Scientist: The target is a TA system VapC family ribonuclease toxin from Brevibacterium: MKTDELELPDANVLIALFHRGHVHHESAAAWFNEVRRFATTPFTESAFLRLAMNPKIAGTAVGMADARRSLGSLRADSRWAFLEDDSSLVEPTVDLRGLGGYRQVTDYHLLNLIAGHDGWLATFDRKIAASLSQADRSLVRLLE

The starting binder is a nanobody, numbered sequentially: EVQLVESGGGLVQAGGSLRLSCVASGITKSNFWWAWYRQPPGNERDWVATITNRNRNYADSVKGRFTVSRDNAKNTLYLQMNSLEPEDTATYYCWDPVSPIWGQGTLVTVSS

Predicted starting complex, target first:
Amino acid sequence: MKTDELELPDANVLIALFHRGHVHHESAAAWFNEVRRFATTPFTESAFLRLAMNPKIAGTAVGMADARRSLGSLRADSRWAFLEDDSSLVEPTVDLRGLGGYRQVTDYHLLNLIAGHDGWLATFDRKIAASLSQADRSLVRLLE
Amino acid sequence: EVQLVESGGGLVQAGGSLRLSCVASGITKSNFWWAWYRQPPGNERDWVATITNRNRNYADSVKGRFTVSRDNAKNTLYLQMNSLEPEDTATYYCWDPVSPIWGQGTLVTVSS
């Protein structure tokens, strides 16, 4: 049984993975090829479905049925795990002093969640990584 | 652009075997996800198998009977179907979730 380091890709990593024309597609694909264990949570699944159906992202309309099949393909991978959304920023385990504004709230929520599961947030966002305390920076795997 | 073309379907007796092919064109190095789905008459498309660079995954209903594989030099995905049963009767589709794009499908009919 392999030691599993659990990674939680944010919604942007998932979108990049499922959009061949995305500027970060190759980086997301490389991450997916190397990751040993990864998760989705209700937040990232819902965000993925909403964004995958956005014509600006796909260039054409992608319907709910195909968006669900893409997510289903991810969930069918034997490395996949589901993380219940069981944390709250009212009871944080990560240092919130670096949270600079409303645009980072979801990222900090996901960090707080994955910290309770001995894993990392996989993200392209250098600003979230830079905002964290020294002790919390190990919670981020910055892709690219 | 990206196109997927399935072939190899046909009529086969229960207990028999078929090998389906899906030839891809327009796909680049990030060709890490391919899947087979099937649509039984009057039903929705059901997942059958997925192949990635890391692993292969199967629906419970086909484990041990079906094998997915690929030949990257030919840009071809395969589905080897053994011990076919009448409930395997369906149109089989190749799916690239990254594009995303469906193939046109190939009909498999399993008679008893």
């Amino acid at each position: 049984m392999k030691t599993d380091e659990l990674e939680l890709p944010d919604a942007n990593v998932l979108i990049a993975l499922f959009h061949r024309g995305h500027v970060h597609h190759e980086s997301a694909a490389a991450w997916f090829n190397e990751v040993r264990r990864f998760a989705t949570t209700p937040f990232t699944e819902s965000a993925f479905l909403r964004l995958a159906m956005n014509p600006k992202i796909a260039g054409t309309a992608v319907g709910m049925a195909d968006a669900r099949r893409s997510l289903g393909s991810l969930r069918a991978d034997s490395r996949w795990a589901f993380l219940e959304d069981d944390s709250s920023l009212v009871e944080p385990t990560v240092d919130l002093r670096g949270l600079g504004g409303y645009r980072q709230v979801t990222d900090y929520h996901l960090l707080n969640l994955i910290a309770g599961h001995d894993g990392w947030l996989a993200t392209f966002d250098r600003k979230i990584a830079a905002s964290l305390s020294q002790a919390d920076r190990s919670l981020v795997r910055l892709l690219e | 652009e990206v196109q997927l073309v399935e072939s190899g379907g046909g009529l086969v007796q229960a207990g028999g075997s078929l090998r389906l092919s899906c030839v891809a064109s327009g796909i680049t190095k990030s060709n890490f996800w391919w899947a087979w789905y099937r649509q039984p008459p009057g039903n929705e498309r059901d997942w059958v198998a997925t192949i990635t660079n890391r692993n292969r995954n199967y629906a419970d209903s086909v484990k041990g009977r079906f094998t997915v594989s690929r030949d990257n030099a030919k840009n071809t995905l395969y589905l080897q179907m053994n011990s076919l049963e009448p409930e395997d009767t369906a149109t089989y589709y190749c799916w690239d979730p990254v594009s995303p794009i469906w193939g046109q499908g190939t009909l498999v009919t399993v008679s008893s």

Colleague: All structures and outcomes here are computational predictions about the interface, not measurements.

Scientist: One variant changes the binder's phenylalanine 32 to tyrosine and asparagine 55 to arginine. In CDR1, Phe32 rests on target Leu17, His25, Ala29 and Phe32; in CDR2, Asn55 hydrogen-bonds to target Asp77 and Ser78. Is this harmful or helpful?

Colleague: Harmful, by prediction, so the starting design remains our template. Tyr32 keeps only target Ala29, and binder Asn57 leaves target Ala76. Arg55 loses the hydrogen bonds and lies against target Arg79, where like charges probably repel.

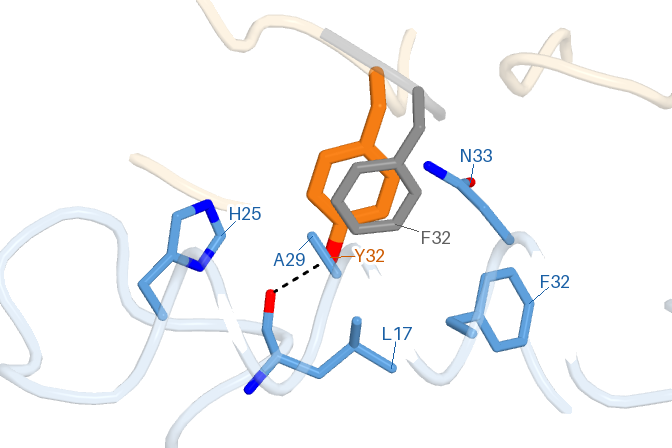
Phenylalanine 32 to tyrosine, old side chain gray and new orange, with target Leu17, His25, Ala29 and Phe32 in blue. Each close-up shows one of several predicted models, with close polar atoms joined by dashes; the description keeps to bonds found in a majority of the models.

Scientist: What do serine 30 to arginine and arginine 54 to glutamine do to the complex? Ser30 hydrogen-bonds to target His25, and Arg54 to the backbone of target Asn33 and Val35, beside Arg79.

Colleague: Nothing notable is predicted. Arg30 finds no stable partner, while Gln54 keeps target Asn33 and Arg79 but loses Val35. Reduced repulsion may offset the lost bonds.

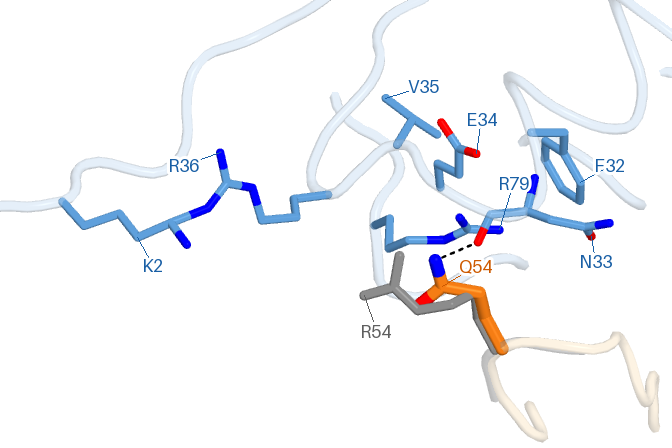
Arginine 54 to glutamine, near target Asn33, Val35 and Arg79.

Scientist: Do serine 30 to tyrosine and phenylalanine 32 to methionine, both replacing neighbours of target His25, strengthen or weaken the complex?

Colleague: Neither, as modelled. Both positions lose steady contact, while binder Val98 gains target Phe18. The original side chains therefore seem dispensable.

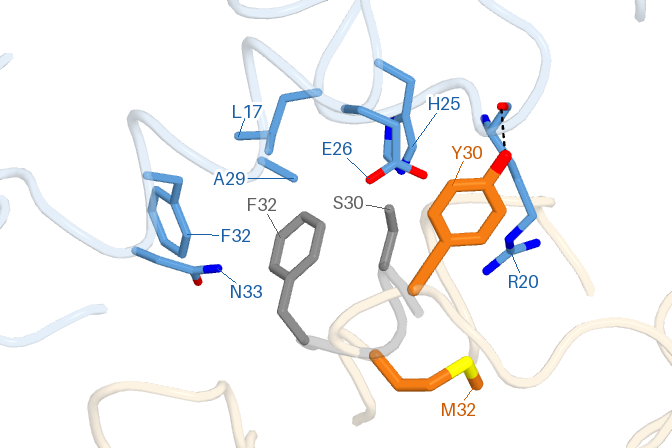
Serine 30 to tyrosine and phenylalanine 32 to methionine, near target His25 and Ala29.

Scientist: With phenylalanine 32 to serine, tryptophan 34 to tyrosine and asparagine 57 to glutamine, should we expect improvement? Binder Phe32 covers the patch around target Ala29, Trp34 has no steady contact, and Asn57 touches target Ala76 and Asp77 and bonds to the Ser78 backbone.

Colleague: No, expect a decline. Ser32 only grazes the target, Tyr34 stays unengaged, and Gln57 holds only target Ser78. Lost packing may outweigh a new salt bridge from binder Lys29 to target Glu26.

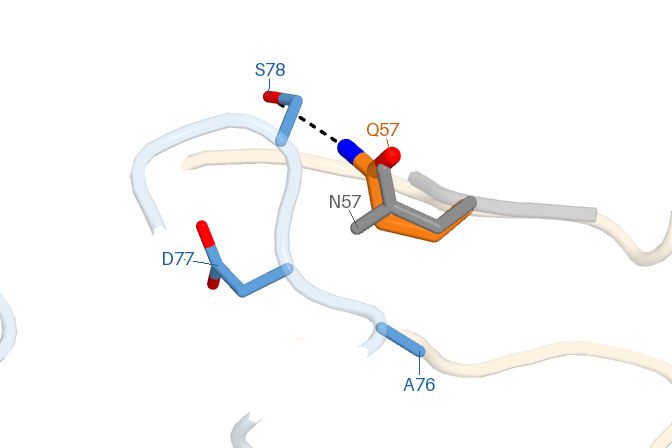
Asparagine 57 to glutamine, beside target Ala76, Asp77 and Ser78.

Scientist: In CDR3, Val98 lies against target Arg20, and their backbones share a hydrogen bond. Does valine 98 to lysine strengthen binding?

Colleague: No, predicted binding gets far weaker, and the binder cannot be placed reliably. A positive charge beside target Arg20 is a likely cause, perhaps along with losing valine's branched, nonpolar shape.

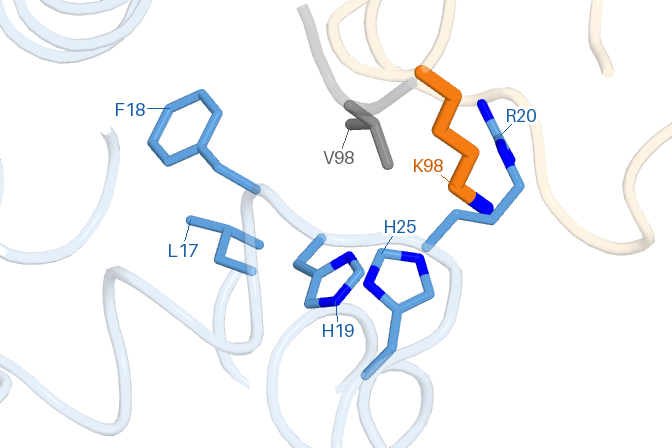
Valine 98 to lysine, overlaid on the template's pose near target Phe18 and Arg20.

Scientist: Would tryptophan 33 to aspartate with tryptophan 95 to tyrosine bind less well than the template? Trp33 nestles among target Phe18, Phe32, Ser73 and Leu74, and Trp95 leans on target Arg69.

Colleague: Yes, far less well by prediction, with no trustworthy arrangement of the complex. Burying aspartate in a mostly hydrophobic pocket should be costly, though either edit could contribute.

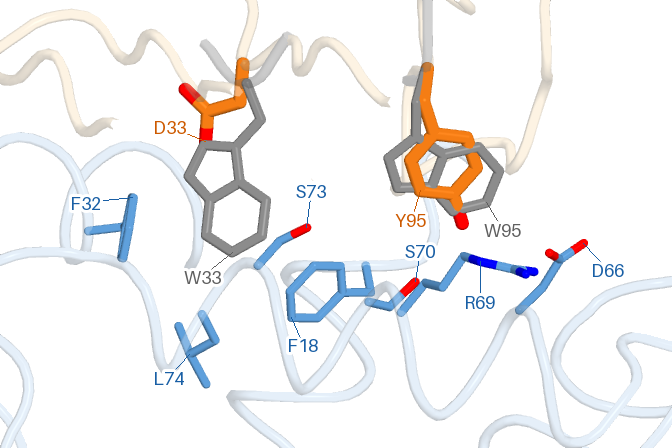
Tryptophan 33 to aspartate and tryptophan 95 to tyrosine, overlaid on the template's pose near target Phe18, Phe32 and Arg69.

Scientist: Are arginine 54 to glycine and asparagine 57 to aspartate harmful or helpful? These CDR2 residues hold the target backbone at Asn33, Val35 and Ser78.

Colleague: The prediction is harmful. Gly54 loses contact, and Asp57 merely brushes target Ala76. Removing the positive charge apparently cannot compensate when the loop also loses its grip.

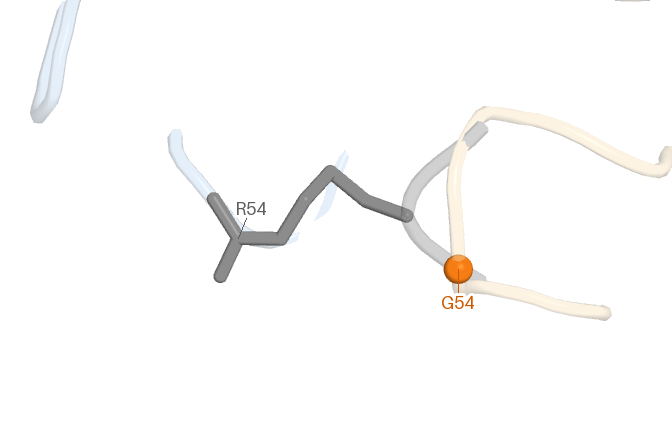
Arginine 54 to glycine, with the old binder overlaid on the new pose and no target residue close enough to draw.

Scientist: Ile27 in CDR1 has no lasting target contact. What does isoleucine 27 to valine do to the complex?

Colleague: Nothing notable in the prediction. Valine is equally unengaged, so trimming a carbon probably costs little.

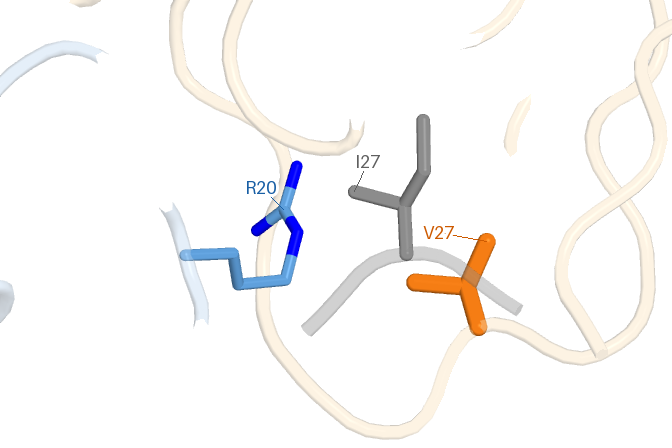
Isoleucine 27 to valine, with target Arg20.

Scientist: Do asparagine 53 to aspartate, valine 98 to phenylalanine and serine 99 to leucine strengthen or weaken it? Asn53 touches target Asn33, while Val98 holds target Arg20 and Ser99 skims it.

Colleague: They are predicted to weaken it greatly, leaving no dependable binding geometry. The larger side chains might crowd CDR3 against the target, but the new charge could also matter.

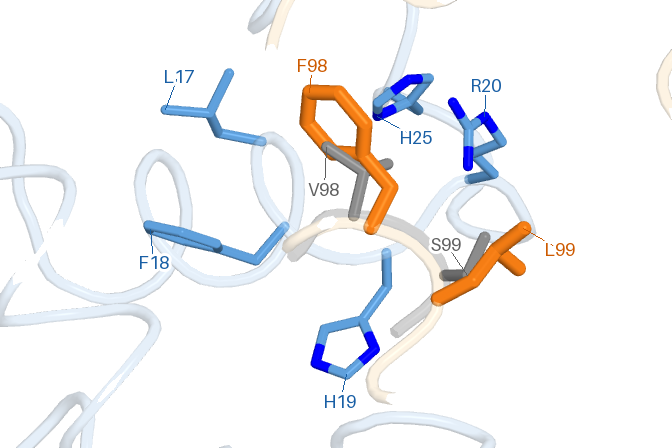
Valine 98 to phenylalanine and serine 99 to leucine, near target Phe18, His19 and Arg20.

Scientist: Should we expect improvement from tryptophan 33 to phenylalanine, asparagine 57 to glutamine and tryptophan 95 to leucine? The originals meet the target's Phe18 pocket, Ala76 and Arg69, respectively.

Colleague: No, expect a steep decline, with the binder's placement uncertain. Hydrophobicity alone may not replace the broad tryptophan rings, although these edits cannot be separated.

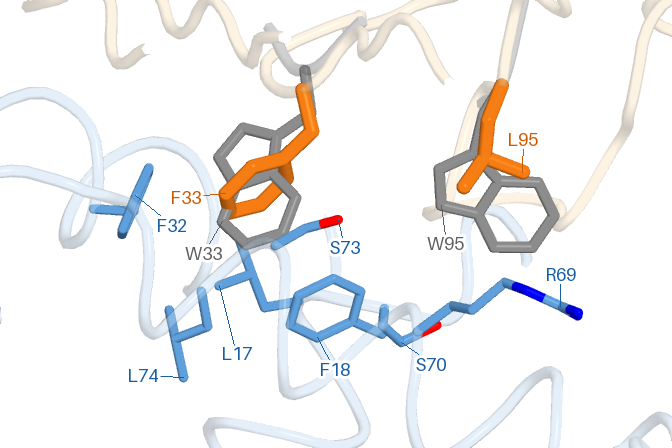
Tryptophan 33 to phenylalanine and tryptophan 95 to leucine, near target Phe18, Arg69 and Ser73.

Scientist: Do isoleucine 27 to leucine, serine 30 to arginine and phenylalanine 32 to lysine strengthen binding? Ile27 is free of the target, and the others meet its His25.

Colleague: No, computed binding is far weaker, and no convincing complex emerges. Arg30 appears in an earlier neutral variant, so suspicion falls on lysine beside a nonpolar patch, or on the combined positive charge.

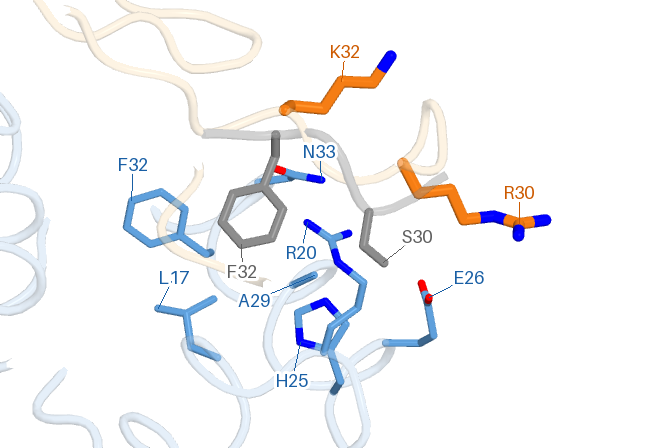
Serine 30 to arginine and phenylalanine 32 to lysine, overlaid on the template's pose near target His25 and Ala29.

Scientist: Would tryptophan 34 to phenylalanine, alanine 35 to aspartate and proline 97 to alanine bind less well? Only Pro97 steadily touches the target, at Phe18.

Colleague: No, this variant is predicted to bind better and becomes the template. Asp35 and binder Trp33 now hydrogen-bond to target Ser73, and the Ala97 backbone to target Ser70, while Phe34 stays unengaged. Binder Asn31 gains target His25 as binder Phe32 loses most of its packing. The new bonds to the target helix plausibly help, but no edit earns sole credit.

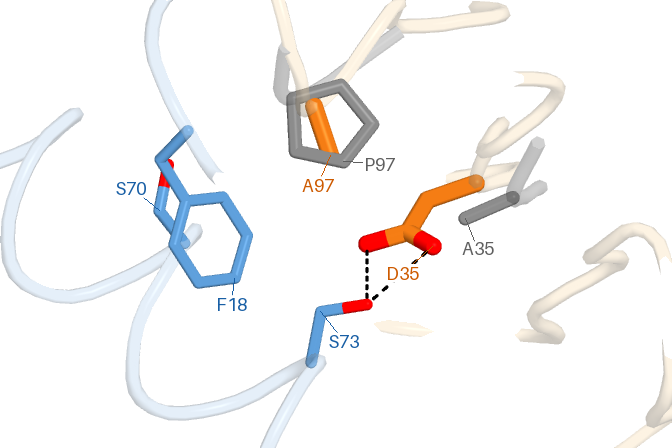
Alanine 35 to aspartate and proline 97 to alanine, with target Phe18, Ser70 and Ser73.

Scientist: Are tryptophan 33 to valine, threonine 50 to phenylalanine and serine 99 to glycine harmful or helpful? Trp33 fills its pocket and, like Thr50, bonds to target Ser73; Ser99 skims the target's Arg20 loop.

Colleague: Harmful, as computed. Val33 hardly reaches the pocket, Gly99 remains marginal, and binder Asn31 loses target His25. Phe50 gains target Ala76 and Asp77, probably too little to repay the emptied pocket and lost hydrogen bonds.

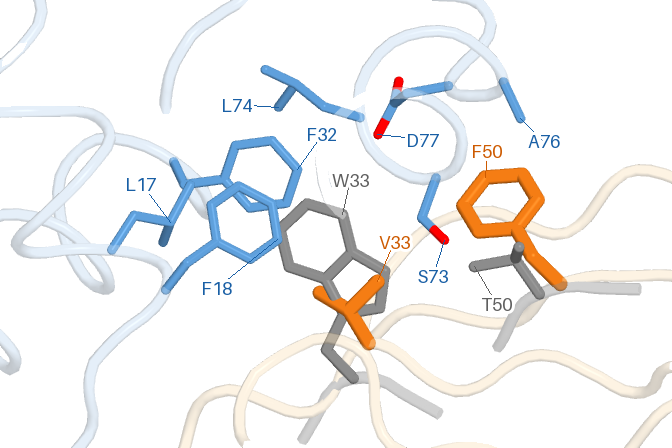
Tryptophan 33 to valine and threonine 50 to phenylalanine, near target Phe18, Ser73 and Ala76.

Scientist: What do threonine 28 to asparagine, arginine 54 to asparagine and serine 99 to threonine do? Thr28 and Ser99 graze target Arg20, and Arg54 bonds to the backbone of target Asn33.

Colleague: Predicted strength hardly changes, so the template stays. Asn54 keeps that bond, while Asn28, Thr99 and binder Asn55 gain hydrogen bonds to target Glu26, Arg20 and Ser78, respectively. Such bonds may simply replace ones to water.

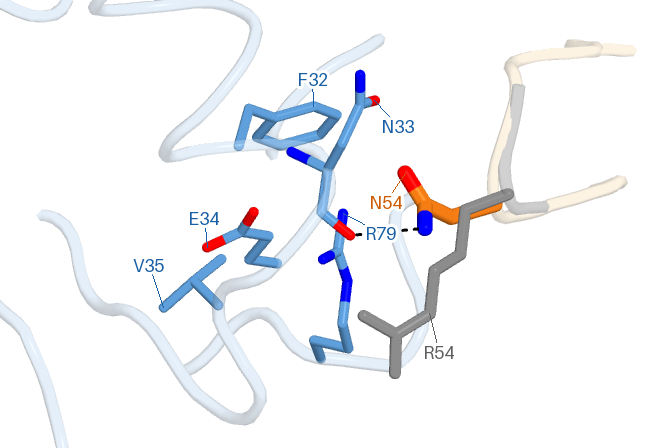
Arginine 54 to asparagine, near target Asn33 and Arg79.

Scientist: Do serine 30 to aspartate and valine 98 to isoleucine strengthen or weaken the complex? Ser30 now bonds to target Glu26, and Val98 still holds target Arg20.

Colleague: They strengthen it in the prediction, and both enter the template. Ile98 keeps the backbone bond and also reaches target Phe18 and His25, whereas Asp30 has no steady partner. Binder Ile27 settles against target Arg20, Asn31 trades target His25 for Ala29, and Ala97 trades target Ser70 for Phe18. Fuller nonpolar packing is a plausible reason, though isoleucine's effect is not isolated.

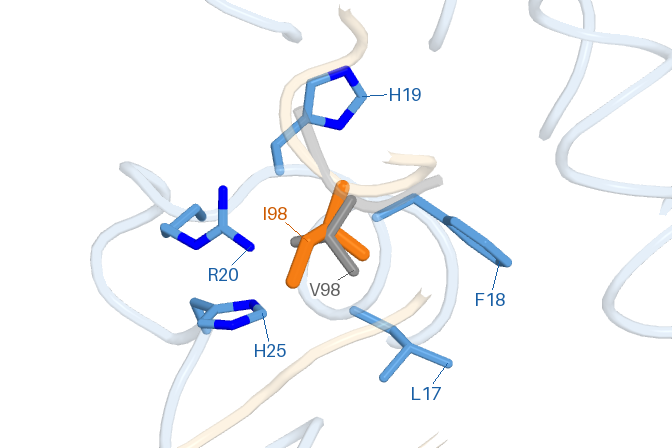
Valine 98 to isoleucine, with target Phe18, Arg20 and His25.

Scientist: Binder Asn55 hydrogen-bonds to target Asp77. With asparagine 55 to serine, should we expect improvement?

Colleague: Yes, improvement is expected, and the edit is kept. Serine preserves the bond, and binder Arg54 now rests against target Arg79. The shorter side chain may let CDR2 sit more snugly.

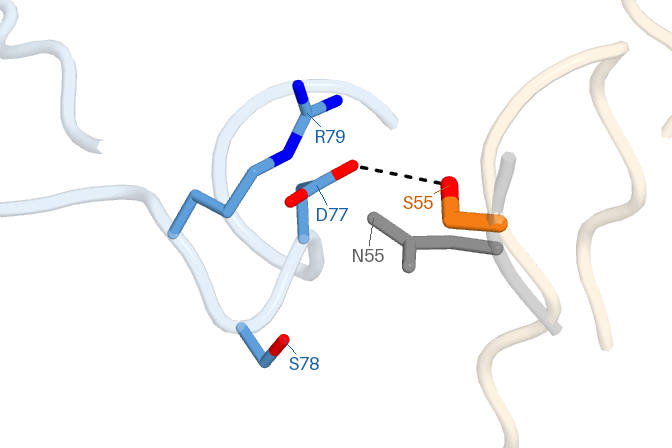
Asparagine 55 to serine, beside target Asp77, Ser78 and Arg79.

Scientist: Which design is best overall?

Colleague: The one carrying Asp30, Phe34, Asp35, Ser55, Ala97 and Ile98. Its interface is confidently modelled, and it is predicted to bind far better than the start: EVQLVESGGGLVQAGGSLRLSCVASGITKDNFWFDWYRQPPGNERDWVATITNRSRNYADSVKGRFTVSRDNAKNTLYLQMNSLEPEDTATYYCWDAISPIWGQGTLVTVSS

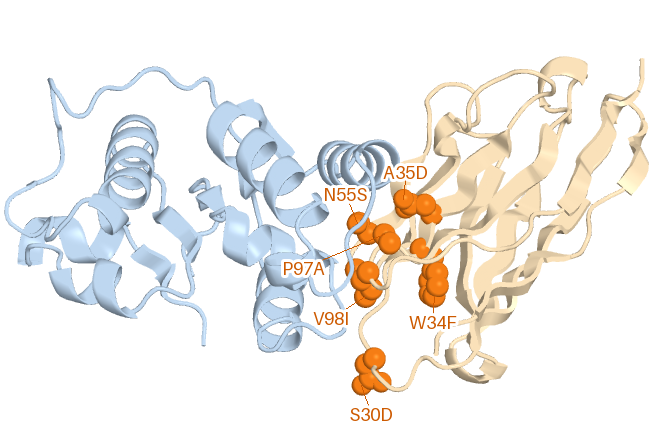
The final complex, target pale blue and binder pale orange, with side chains that differ from the start as orange spheres.

Scientist: What does this target want from a binder?

Colleague: The predictions favor keeping tryptophan at 33, in the pocket of target Leu17, Phe18, Phe32 and Leu74, with binder Tyr37, Trp95 and Trp102 around target Arg69. They favor a branched, nonpolar residue at 98, bonded through its backbone to target Arg20, which also forms a salt bridge with binder Asp96. Short polar side chains suit 35 and 50, facing target Ser73, and 55, facing target Asp77. Position 54 appears to accept several polar residues that reach the target's Asn33 backbone, and 27 and 30 have some latitude.

They disfavor lysine at 98 most directly. From combined edits, they also caution against shrinking the tryptophans at 33 and 95, adding bulk like phenylalanine and leucine at 98 and 99, placing positive charge at 32 or 55, and stripping the contacts of 54 and 57 together.